# Designing a minibinder for a ribonuclease P protein

How does a small protein grip a surface that is both charged and oily? The site on this target, the ribonuclease P protein component of a Clostridiaceae bacterium, mixes arginines and lysines with phenylalanines and leucines. A binder has to cover nonpolar surface without stranding charged groups away from water.

Target sequence: MTKTVALKKNYEFSRVFRRGKQLRAKTVSLCYYRNSYGINRLGVTTPRKVGGAVVRNRLKRLLRESYREYRDDLEPGWDIVLLAKRGQDMPTYHEIHRDLGILLNRAGLLRQKSQGKS

Starting binder, 91 residues: MEKEKYEYIKIDGKEYKATEKPLDKGGDLLFKLIEGDEEYDEETIKKKIKKIKSNDEAIAFVLMLLIYANFAGDKEMYEFLMEKLEELENQ

A model of the two together, with the target as the first chain:
């Protein structure tokens, strides 16, 4: 069973921001940078303007839950930072999950399923 | 004497030159604003810029903020930060 390894320290987030590539969708933004550890590490954030602590923590939870569903399908060796956004309404889990999948695919981070289906 | 390495930060296709130590400090300040107890607003950012004695460090801080504002899609903060960057570059 794969566990999610977290980015924890300021310099880990900063390095991804400074050197990584950014992709943006309606409810999720993705920033990613290759690491030397052979595993994937996840950081989550939200804009302070989206709401108070309860709202921000809910958005971070939705990001982590959505990421968990893709985790076993990811290419290894990436530091990944996700940000959840809101418009007038809170995004649903399904919107975040869909947007995350789109961004991971555009980034080339989803493993090819090379065998058998077409 | 150790040489500081330059790093190029791309903002909307433009490259800005900065050194690693100022960028490290700017990253620490950014993290405190987005994950810490400090307010993420224009007034707090103005105050932090005024406290930074080195122009290079102030520019690096604003560059890190621009990266995050772009990531978050925060157009108003981005415009404010671009104005501050121009002010700092003209000093």
């Amino acid at each position: 069973m794969t566990k999610t390894v977290a980015l924890k320290k300021n310099y880990e987030f900063s390095r991804v921001f400074r050197r990584g590539k950014q992709l943006r969708a309606k409810t999720v933004s993705l920033c990613y940078y290759r690491n030397s550890y052979g595993i994937n590490r996840l950081g989550v954030t939200t804009p302070r303007k989206v709401g108070g602590a309860v709202v921000r923590n809910r958005l971070k939870r939705l990001l982590r839950e959505s990421y968990r569903e893709y985790r076993d399908d990811l290419e290894p060796g990436w530091d990944i930072v996700l940000l959840a956004k809101r418009g007038q309404d809170m995004p649903t889990y399904h919107e975040i999950h869909r947007d995350l999948g789109i961004l991971l695919n555009r980034a080339g981070l989803l493993r090819q399923k090379s065998q058998g289906k077409s | 004497m150790e040489k500081e390495k330059y790093e190029y930060i791309k903002i909307d296709g433009k490259e800005y030159k900065a050194t690693e130590k100022p960028l490290d400090k700017g990253g620490d300040l950014l993290f405190k604003l987005i994950e810490g107890d400090e307010e993420y607003d224009e007034e707090t950012i103005k105050k932090k810029i005024k406290k930074i004695k080195s122009n290079d460090e102030a520019i690096a801080f604003v560059l890190m903020l621009l990266i995050y504002a772009n990531f978050a899609g925060d157009k108003e903060m981005y415009e404010f930060l671009m104005e501050k960057l121009e002010e700092l570059e003209n000093q």

All structures and binding effects here are computed, and none has been measured. Each variant carries replacements in the binder and is compared with the baseline, the best design so far.

1. Would dropping Glu7Ile + Glu20Ile from the panel mean missing a better binder? Prediction: No, binding declines sharply. Glu7, on the binder's first strand, forms salt bridges with target Arg18 and Arg19, whereas isoleucine only rests against Arg18. Binder position 20 has little contact to lose, so the missing charge pairing is a plausible cause.

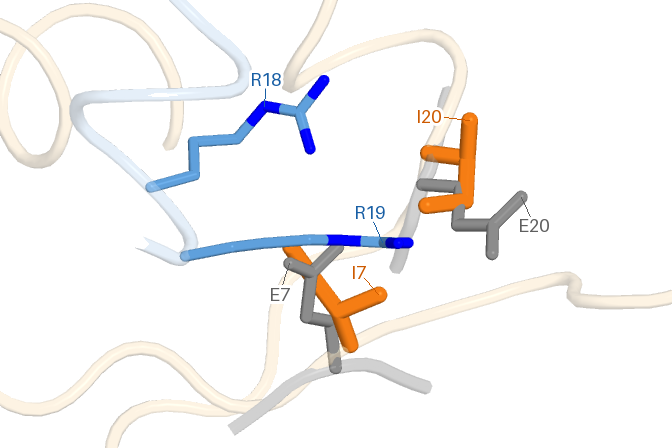
Glu7Ile + Glu20Ile is shown with old side chains in gray, new ones in orange, and target Arg18 and Arg19 in blue. In every panel, a dashed line is a polar contact in that particular model; the text follows the consensus of the predictions, so the two can differ.

2. Claim: Gly36Lys + Gly73Ala + Asp74Glu makes a better binder than the baseline. Agree or disagree? Prediction: Disagree; it binds worse. Among these loop residues, Lys36 keeps the backbone hydrogen bond to target Arg48, and Ala73 just grazes target Arg24. Glu74 still lies against target Lys49 but loses the salt bridge, suggesting that an acid's length matters as well as its charge.

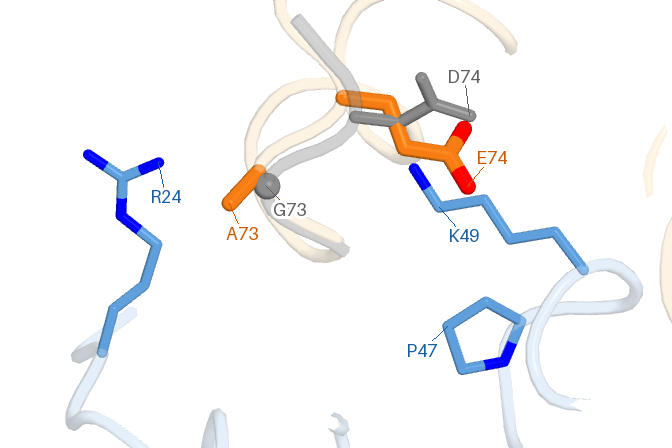
Asp74Glu + Gly73Ala is shown with target Arg24, Pro47 and Lys49.

3. Does Ile9Glu + Ile34Gln reduce binding to the target? Prediction: Yes, greatly. Binder Ile9 leans on target Arg18, but glutamate finds no lasting contact despite its complementary charge. Position 34, in the binder's first helix, touches the target only lightly with either residue. Hydrogen bonds to target Thr45 and Gln22 also disappear.

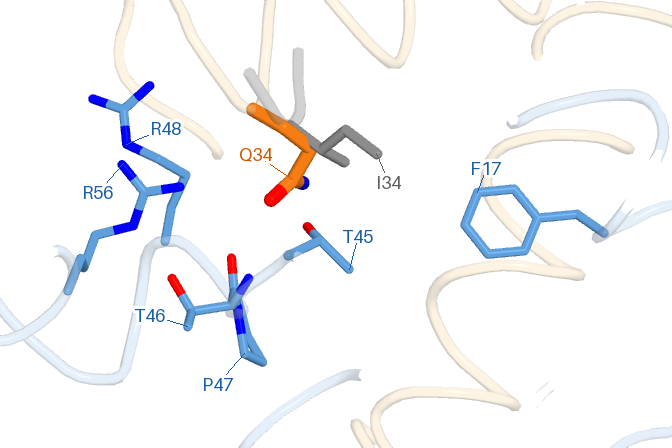
Ile34Gln is shown with target Phe17, Thr45, Arg48 and Arg56.

4. If the binder carried Asp37His + Glu38Ile + Met77Arg, would its binding get stronger? Prediction: No, it would weaken severely. Binder position 77 makes no steady contact either way. The loop, stripped of two acids, loosens its hold on target Arg48: backbone hydrogen bonds from binder positions 33 and 38 go, as does packing by Tyr40, which may explain the decline.

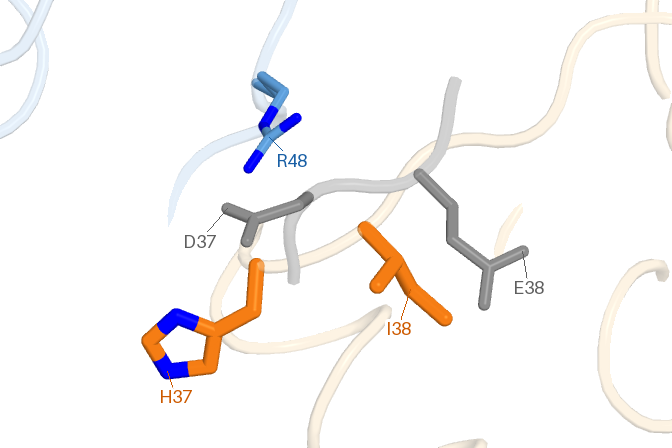
Glu38Ile + Asp37His is shown near target Arg48, with the old binder laid onto the new pose.

5. In your opinion, does Ile67Trp + Tyr68Ile push affinity up or down? Prediction: Far down. In the baseline, both residues reach from the binder's third helix to target Phe17, and Tyr68 also contacts target Leu83 and hydrogen-bonds to Thr45 and the Thr46 backbone. The variant cannot be placed reliably on the target, so crowding by tryptophan and loss of the tyrosine hydroxyl are only possible explanations.

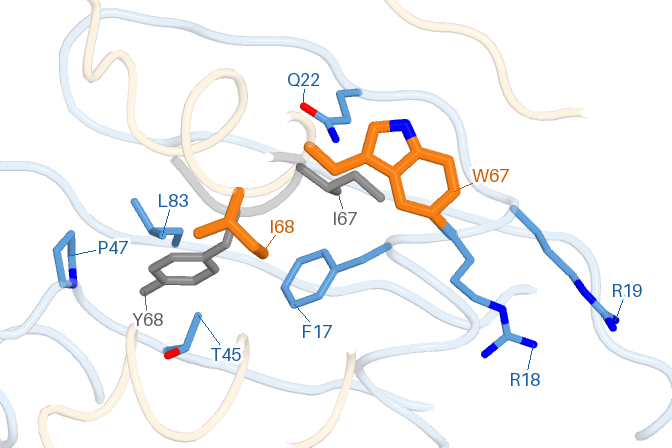
Ile67Trp + Tyr68Ile is shown with target Phe17, Gln22, Thr45 and Leu83.

6. True or false: with Leu23Asn + Ala72Met, the binder no longer binds as well as the baseline. Prediction: True, it binds much less well. Polar Asn23 gives up leucine's contact with target Arg18, while Met72 meets target Pro47 just as alanine does. Farther away, binder Glu35 loses its links to target Thr45 and Lys60.

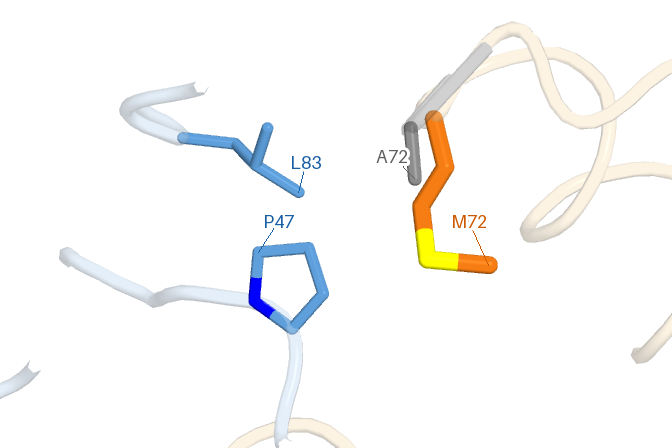
Ala72Met is shown with target Pro47 and Leu83.

7. Suppose we set Ile9Leu + Ile67Met aside. Would we miss a better binder? Prediction: No, binding declines. Leu9 preserves the contact with target Arg18. Met67 touches target Phe17 and Arg18 but lacks the backbone hydrogen bond to Gln22. Even conservative replacements change shape, which may alter how a helix settles.

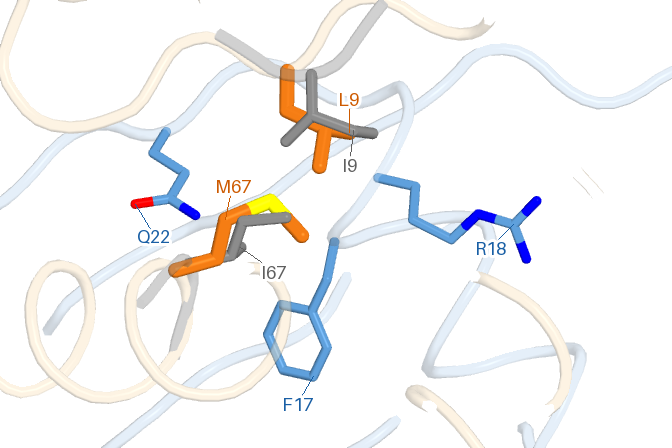
Ile67Met + Ile9Leu is shown with target Phe17, Arg18 and Gln22.

8. Claim: Ile9Leu + Tyr68Ile improves on the baseline. Agree or disagree? Prediction: Disagree; it binds far worse. Leu9 again keeps its contact. Ile68 reaches target Phe17 but loses Leu83 and has no hydroxyl for Thr45 or Thr46, and the binder shifts position. Because variant 7 shares Ile9Leu and suffers less, suspicion falls on the loss of tyrosine.

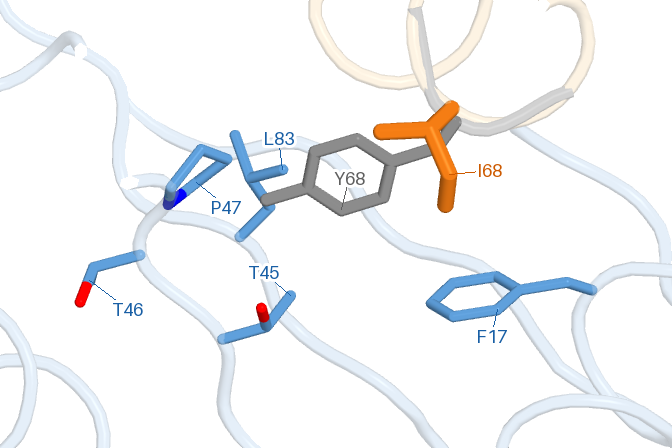
Tyr68Ile is shown with target Phe17, Thr45, Thr46 and Leu83.

9. Does Asn70Asp + Ala72Asp reduce binding? Prediction: Yes, by a large margin. Asp70 gains a backbone hydrogen bond to target Arg24, and Asp72 a salt bridge to target Lys49, while contacts with target Gln22 and Val81 are lost elsewhere. These changes do not readily explain so large a drop; the cost of drawing acids out of water may contribute.

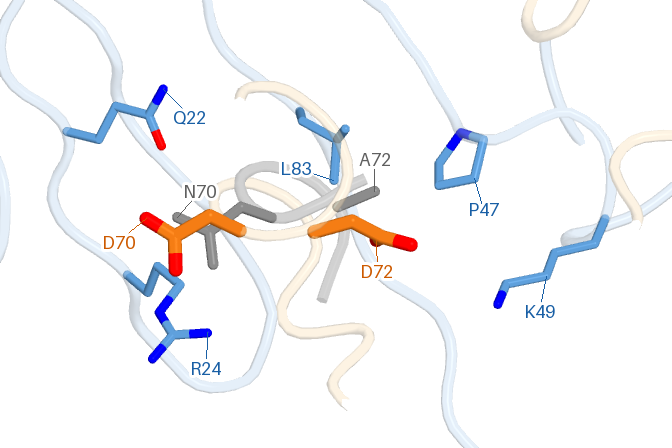
Ala72Asp + Asn70Asp is shown with target Arg24, Pro47 and Lys49.

10. With Leu33Gln + Tyr68Asn + Phe71Tyr, would binding get stronger? Prediction: No, it would weaken drastically. In the baseline, binder Phe71 nestles among target residues including Phe17, Cys31, Val81 and Leu83. Tyrosine would bring a hydroxyl into this largely nonpolar patch, and Asn68 would remove a neighboring ring. No dependable bound arrangement emerges to check either idea.

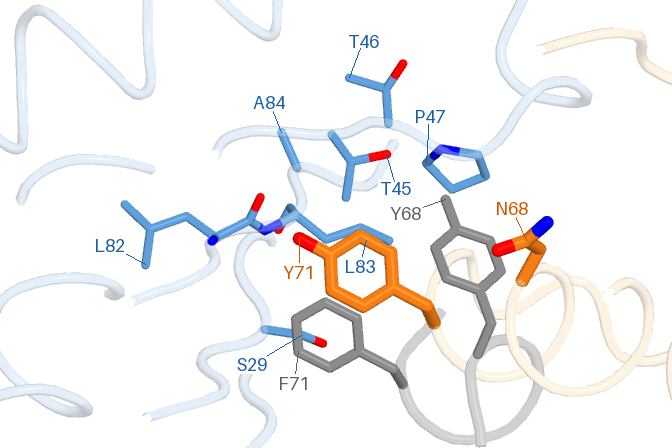
Phe71Tyr + Tyr68Asn is laid onto the earlier design's pose, with target Ser29, Thr45 and Leu83.

11. Which way would you expect Glu7Leu + Phe31Tyr + Glu38Ala to move affinity? Prediction: Down. Tyr31 retains the packing against target Asn10 and Phe13, and Ala38 the backbone hydrogen bond to target Arg48. The clearest loss is the pairing of binder Glu7 with target Arg18 and Arg19, echoing variant 1.

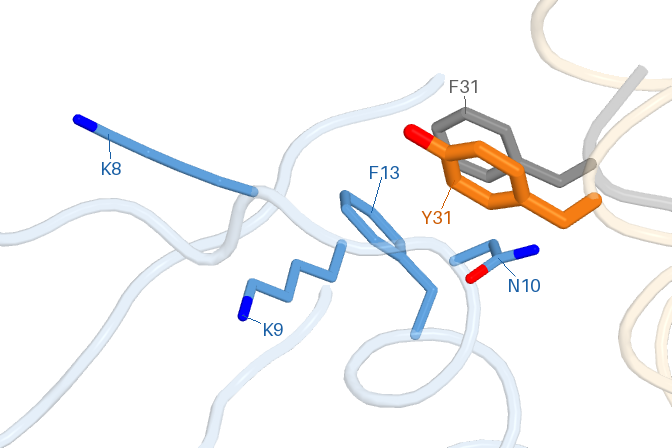
Phe31Tyr is shown with target Asn10 and Phe13.

12. True or false: Phe31Leu + Leu33Ile + Glu35Asp leaves binding weaker than the baseline's. Prediction: True, much weaker. Leu31 still covers target Asn10 and Phe13, but Ile33 loses the backbone hydrogen bond to target Arg48. The shorter Asp35 trades a hydrogen bond to target Thr45 and a salt bridge to Lys60 for a backbone bond to Lys60. Other contacts rearrange too, suggesting that the first helix sits differently.

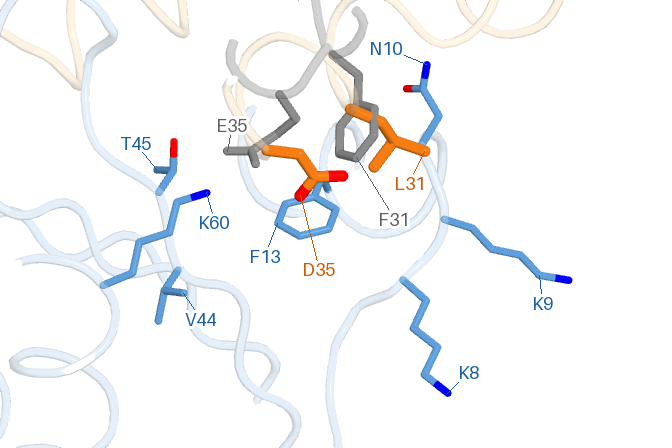
Phe31Leu + Glu35Asp is shown with target Asn10, Phe13, Thr45 and Lys60.

13. Would leaving out Phe31Met + Leu33Gln mean missing a better binder? Prediction: Yes, keep it; it binds better. Met31 holds target Asn10 and Phe13 and also reaches Phe17, perhaps because a flexible chain fits where a ring cannot. Gln33 preserves the backbone hydrogen bond to target Arg48. Neither replacement is tested alone, and both enter the new baseline.

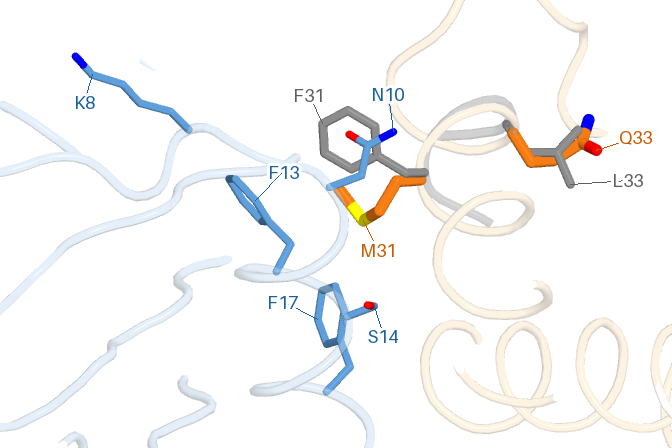
Phe31Met + Leu33Gln is shown with target Asn10, Phe13 and Phe17.

14. Claim: Met31Tyr + Tyr40Asp outperforms this new baseline. Agree or disagree? Prediction: Disagree; it binds much worse. Tyr31 gains a hydrogen bond to the backbone of target Lys8 but loses touch with Phe17. Binder Tyr40 lies against target Arg48 and Lys49, whereas aspartate holds neither. Opposite charge apparently does not guarantee a contact.

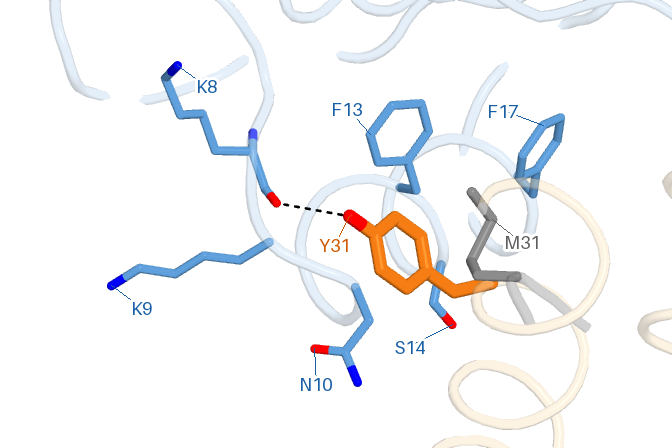
Met31Tyr is shown with target Lys8, Phe13 and Phe17.

15. Does Glu35Arg + Glu38Asp + Phe71Met reduce binding? Prediction: No, it increases it. Arg35 gives up glutamate's links to target Thr45, Arg56 and Lys60, and instead hydrogen-bonds to target Asn10 and the Lys8 backbone while lying against Phe13. Its long chain and hydrogen-donating tip seem suited to that job. Asp38 keeps the backbone bond to target Arg48, and Met71 covers much of the patch that phenylalanine did. The credit cannot be divided, and all three join the baseline.

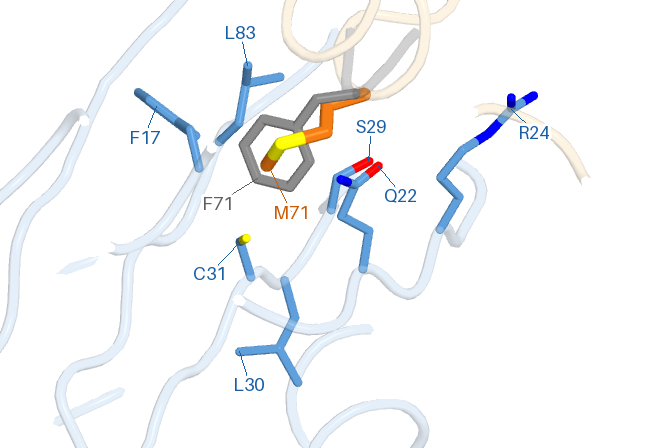
Phe71Met is shown with target Phe17, Gln22, Ser29, Cys31 and Leu83.

16. If the binder carried Glu7Asp + Arg35Gln + Tyr68Thr, would it bind more strongly? Prediction: No, far more weakly. Asp7 maintains the salt bridges to target Arg18 and Arg19. However, Gln35 only brushes target Asn10 and Thr45, and Thr68 has no stable contact, making these two shortened side chains the likelier causes.

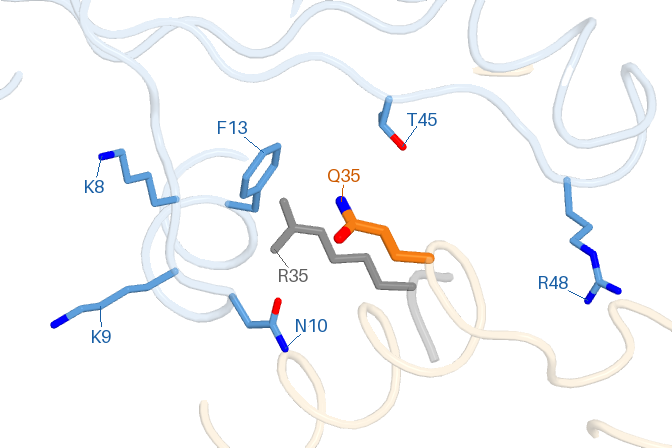
Arg35Gln is shown with target Lys8, Asn10, Phe13 and Thr45.

17. What is your view: does Leu23Phe + Ile34Val send affinity up or down? Prediction: Down. Phe23 rests on target Arg18 as leucine does, but binder Ile9 loses its own contact with that arginine. Val34 no longer skims target Phe17. These modest differences leave the cause uncertain.

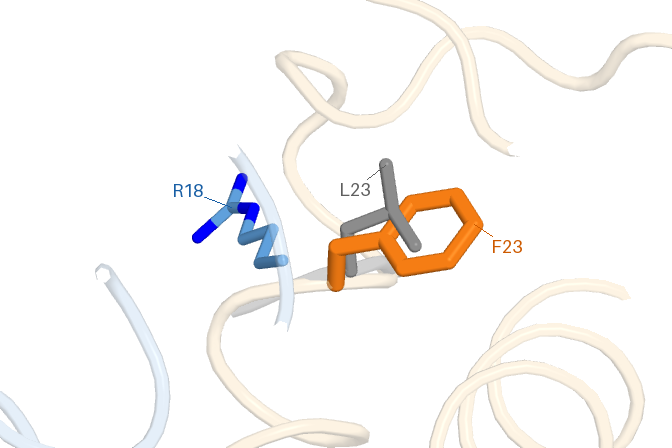
Leu23Phe is shown with target Arg18.

18. True or false: with Glu7Arg + Asp38Leu + Asp74His, binding falls below the baseline's. Prediction: True, far below. Arg7 replaces salt bridges with a positive charge close to target Arg19, Leu38 lets go of target Arg48, and His74 loses the salt bridge to target Lys49. Each replacement removes an acid near a basic residue, so poorer charge matching is a likely reason.

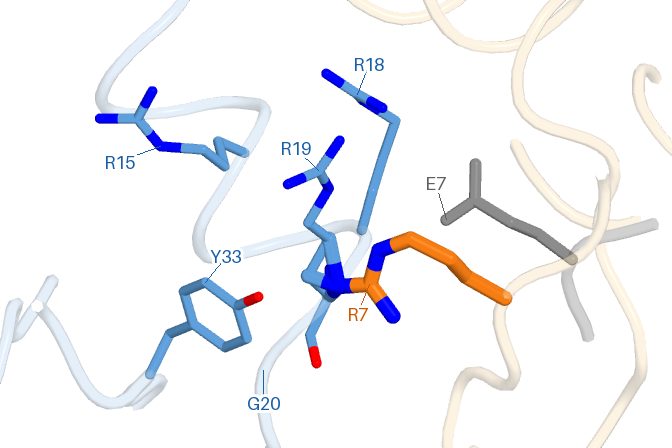
Glu7Arg is shown with target Arg15, Arg18 and Arg19.

19. Would discarding Arg35Gln + Tyr68Asp + Asp74Glu cost us a better binder? Prediction: No, binding declines steeply. The variant's placement is too uncertain to assign contacts. Aspartate is unlikely to reproduce the packing of binder Tyr68 against target Phe17 and Leu83, and the other two replacements also appear in earlier variants predicted to bind worse.

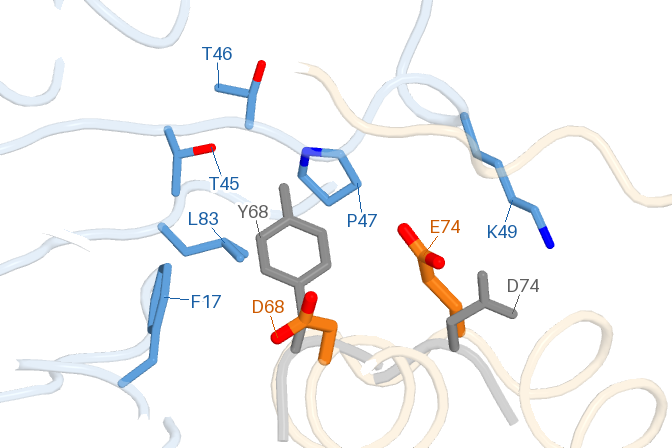
Tyr68Asp + Asp74Glu is laid onto the earlier design's pose, with target Phe17, Thr45, Lys49 and Leu83.

The best predicted binder is variant 15, which differs from the start by Phe31Met + Leu33Gln + Glu35Arg + Glu38Asp + Phe71Met. Its interface is modelled with confidence.

Final sequence: MEKEKYEYIKIDGKEYKATEKPLDKGGDLLMKQIRGDDEYDEETIKKKIKKIKSNDEAIAFVLMLLIYANMAGDKEMYEFLMEKLEELENQ

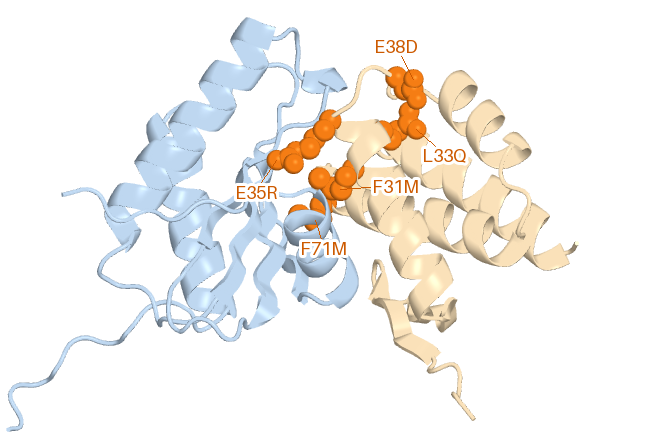
The final complex is shown with the target in pale blue, the binder in pale orange, and side chains that differ from the start as orange spheres.

What does this target want from a binder? The predictions favor a nonpolar center, with binder Leu30, Met31, Ile67, Tyr68 and Met71 gathered around target Phe17. Methionine appears to suit positions 31 and 71, although both arrive with other replacements. Tyr68 offers a ring for packing and a hydroxyl for target Thr45 and Thr46. It is never replaced alone, but every variant lacking it is predicted to bind far worse.

Around that center, the predictions favor acids at binder positions 7 and 24 for target Arg18, with position 7 also pairing with Arg19, and aspartate at 74 for target Lys49. Nonpolar binder Ile9, Leu23 and Met64 pack against target Arg18, while loop positions 36 and 38 hold target Arg48 through backbone hydrogen bonds. Even against this basic surface, binder position 35 accommodates an arginine that reaches target Lys8, Asn10 and Phe13. The predictions argue against shrinking Tyr68, removing the acids at 7 and 74, disturbing the loop that holds target Arg48, and swapping packing residues for acids simply because the target is positive.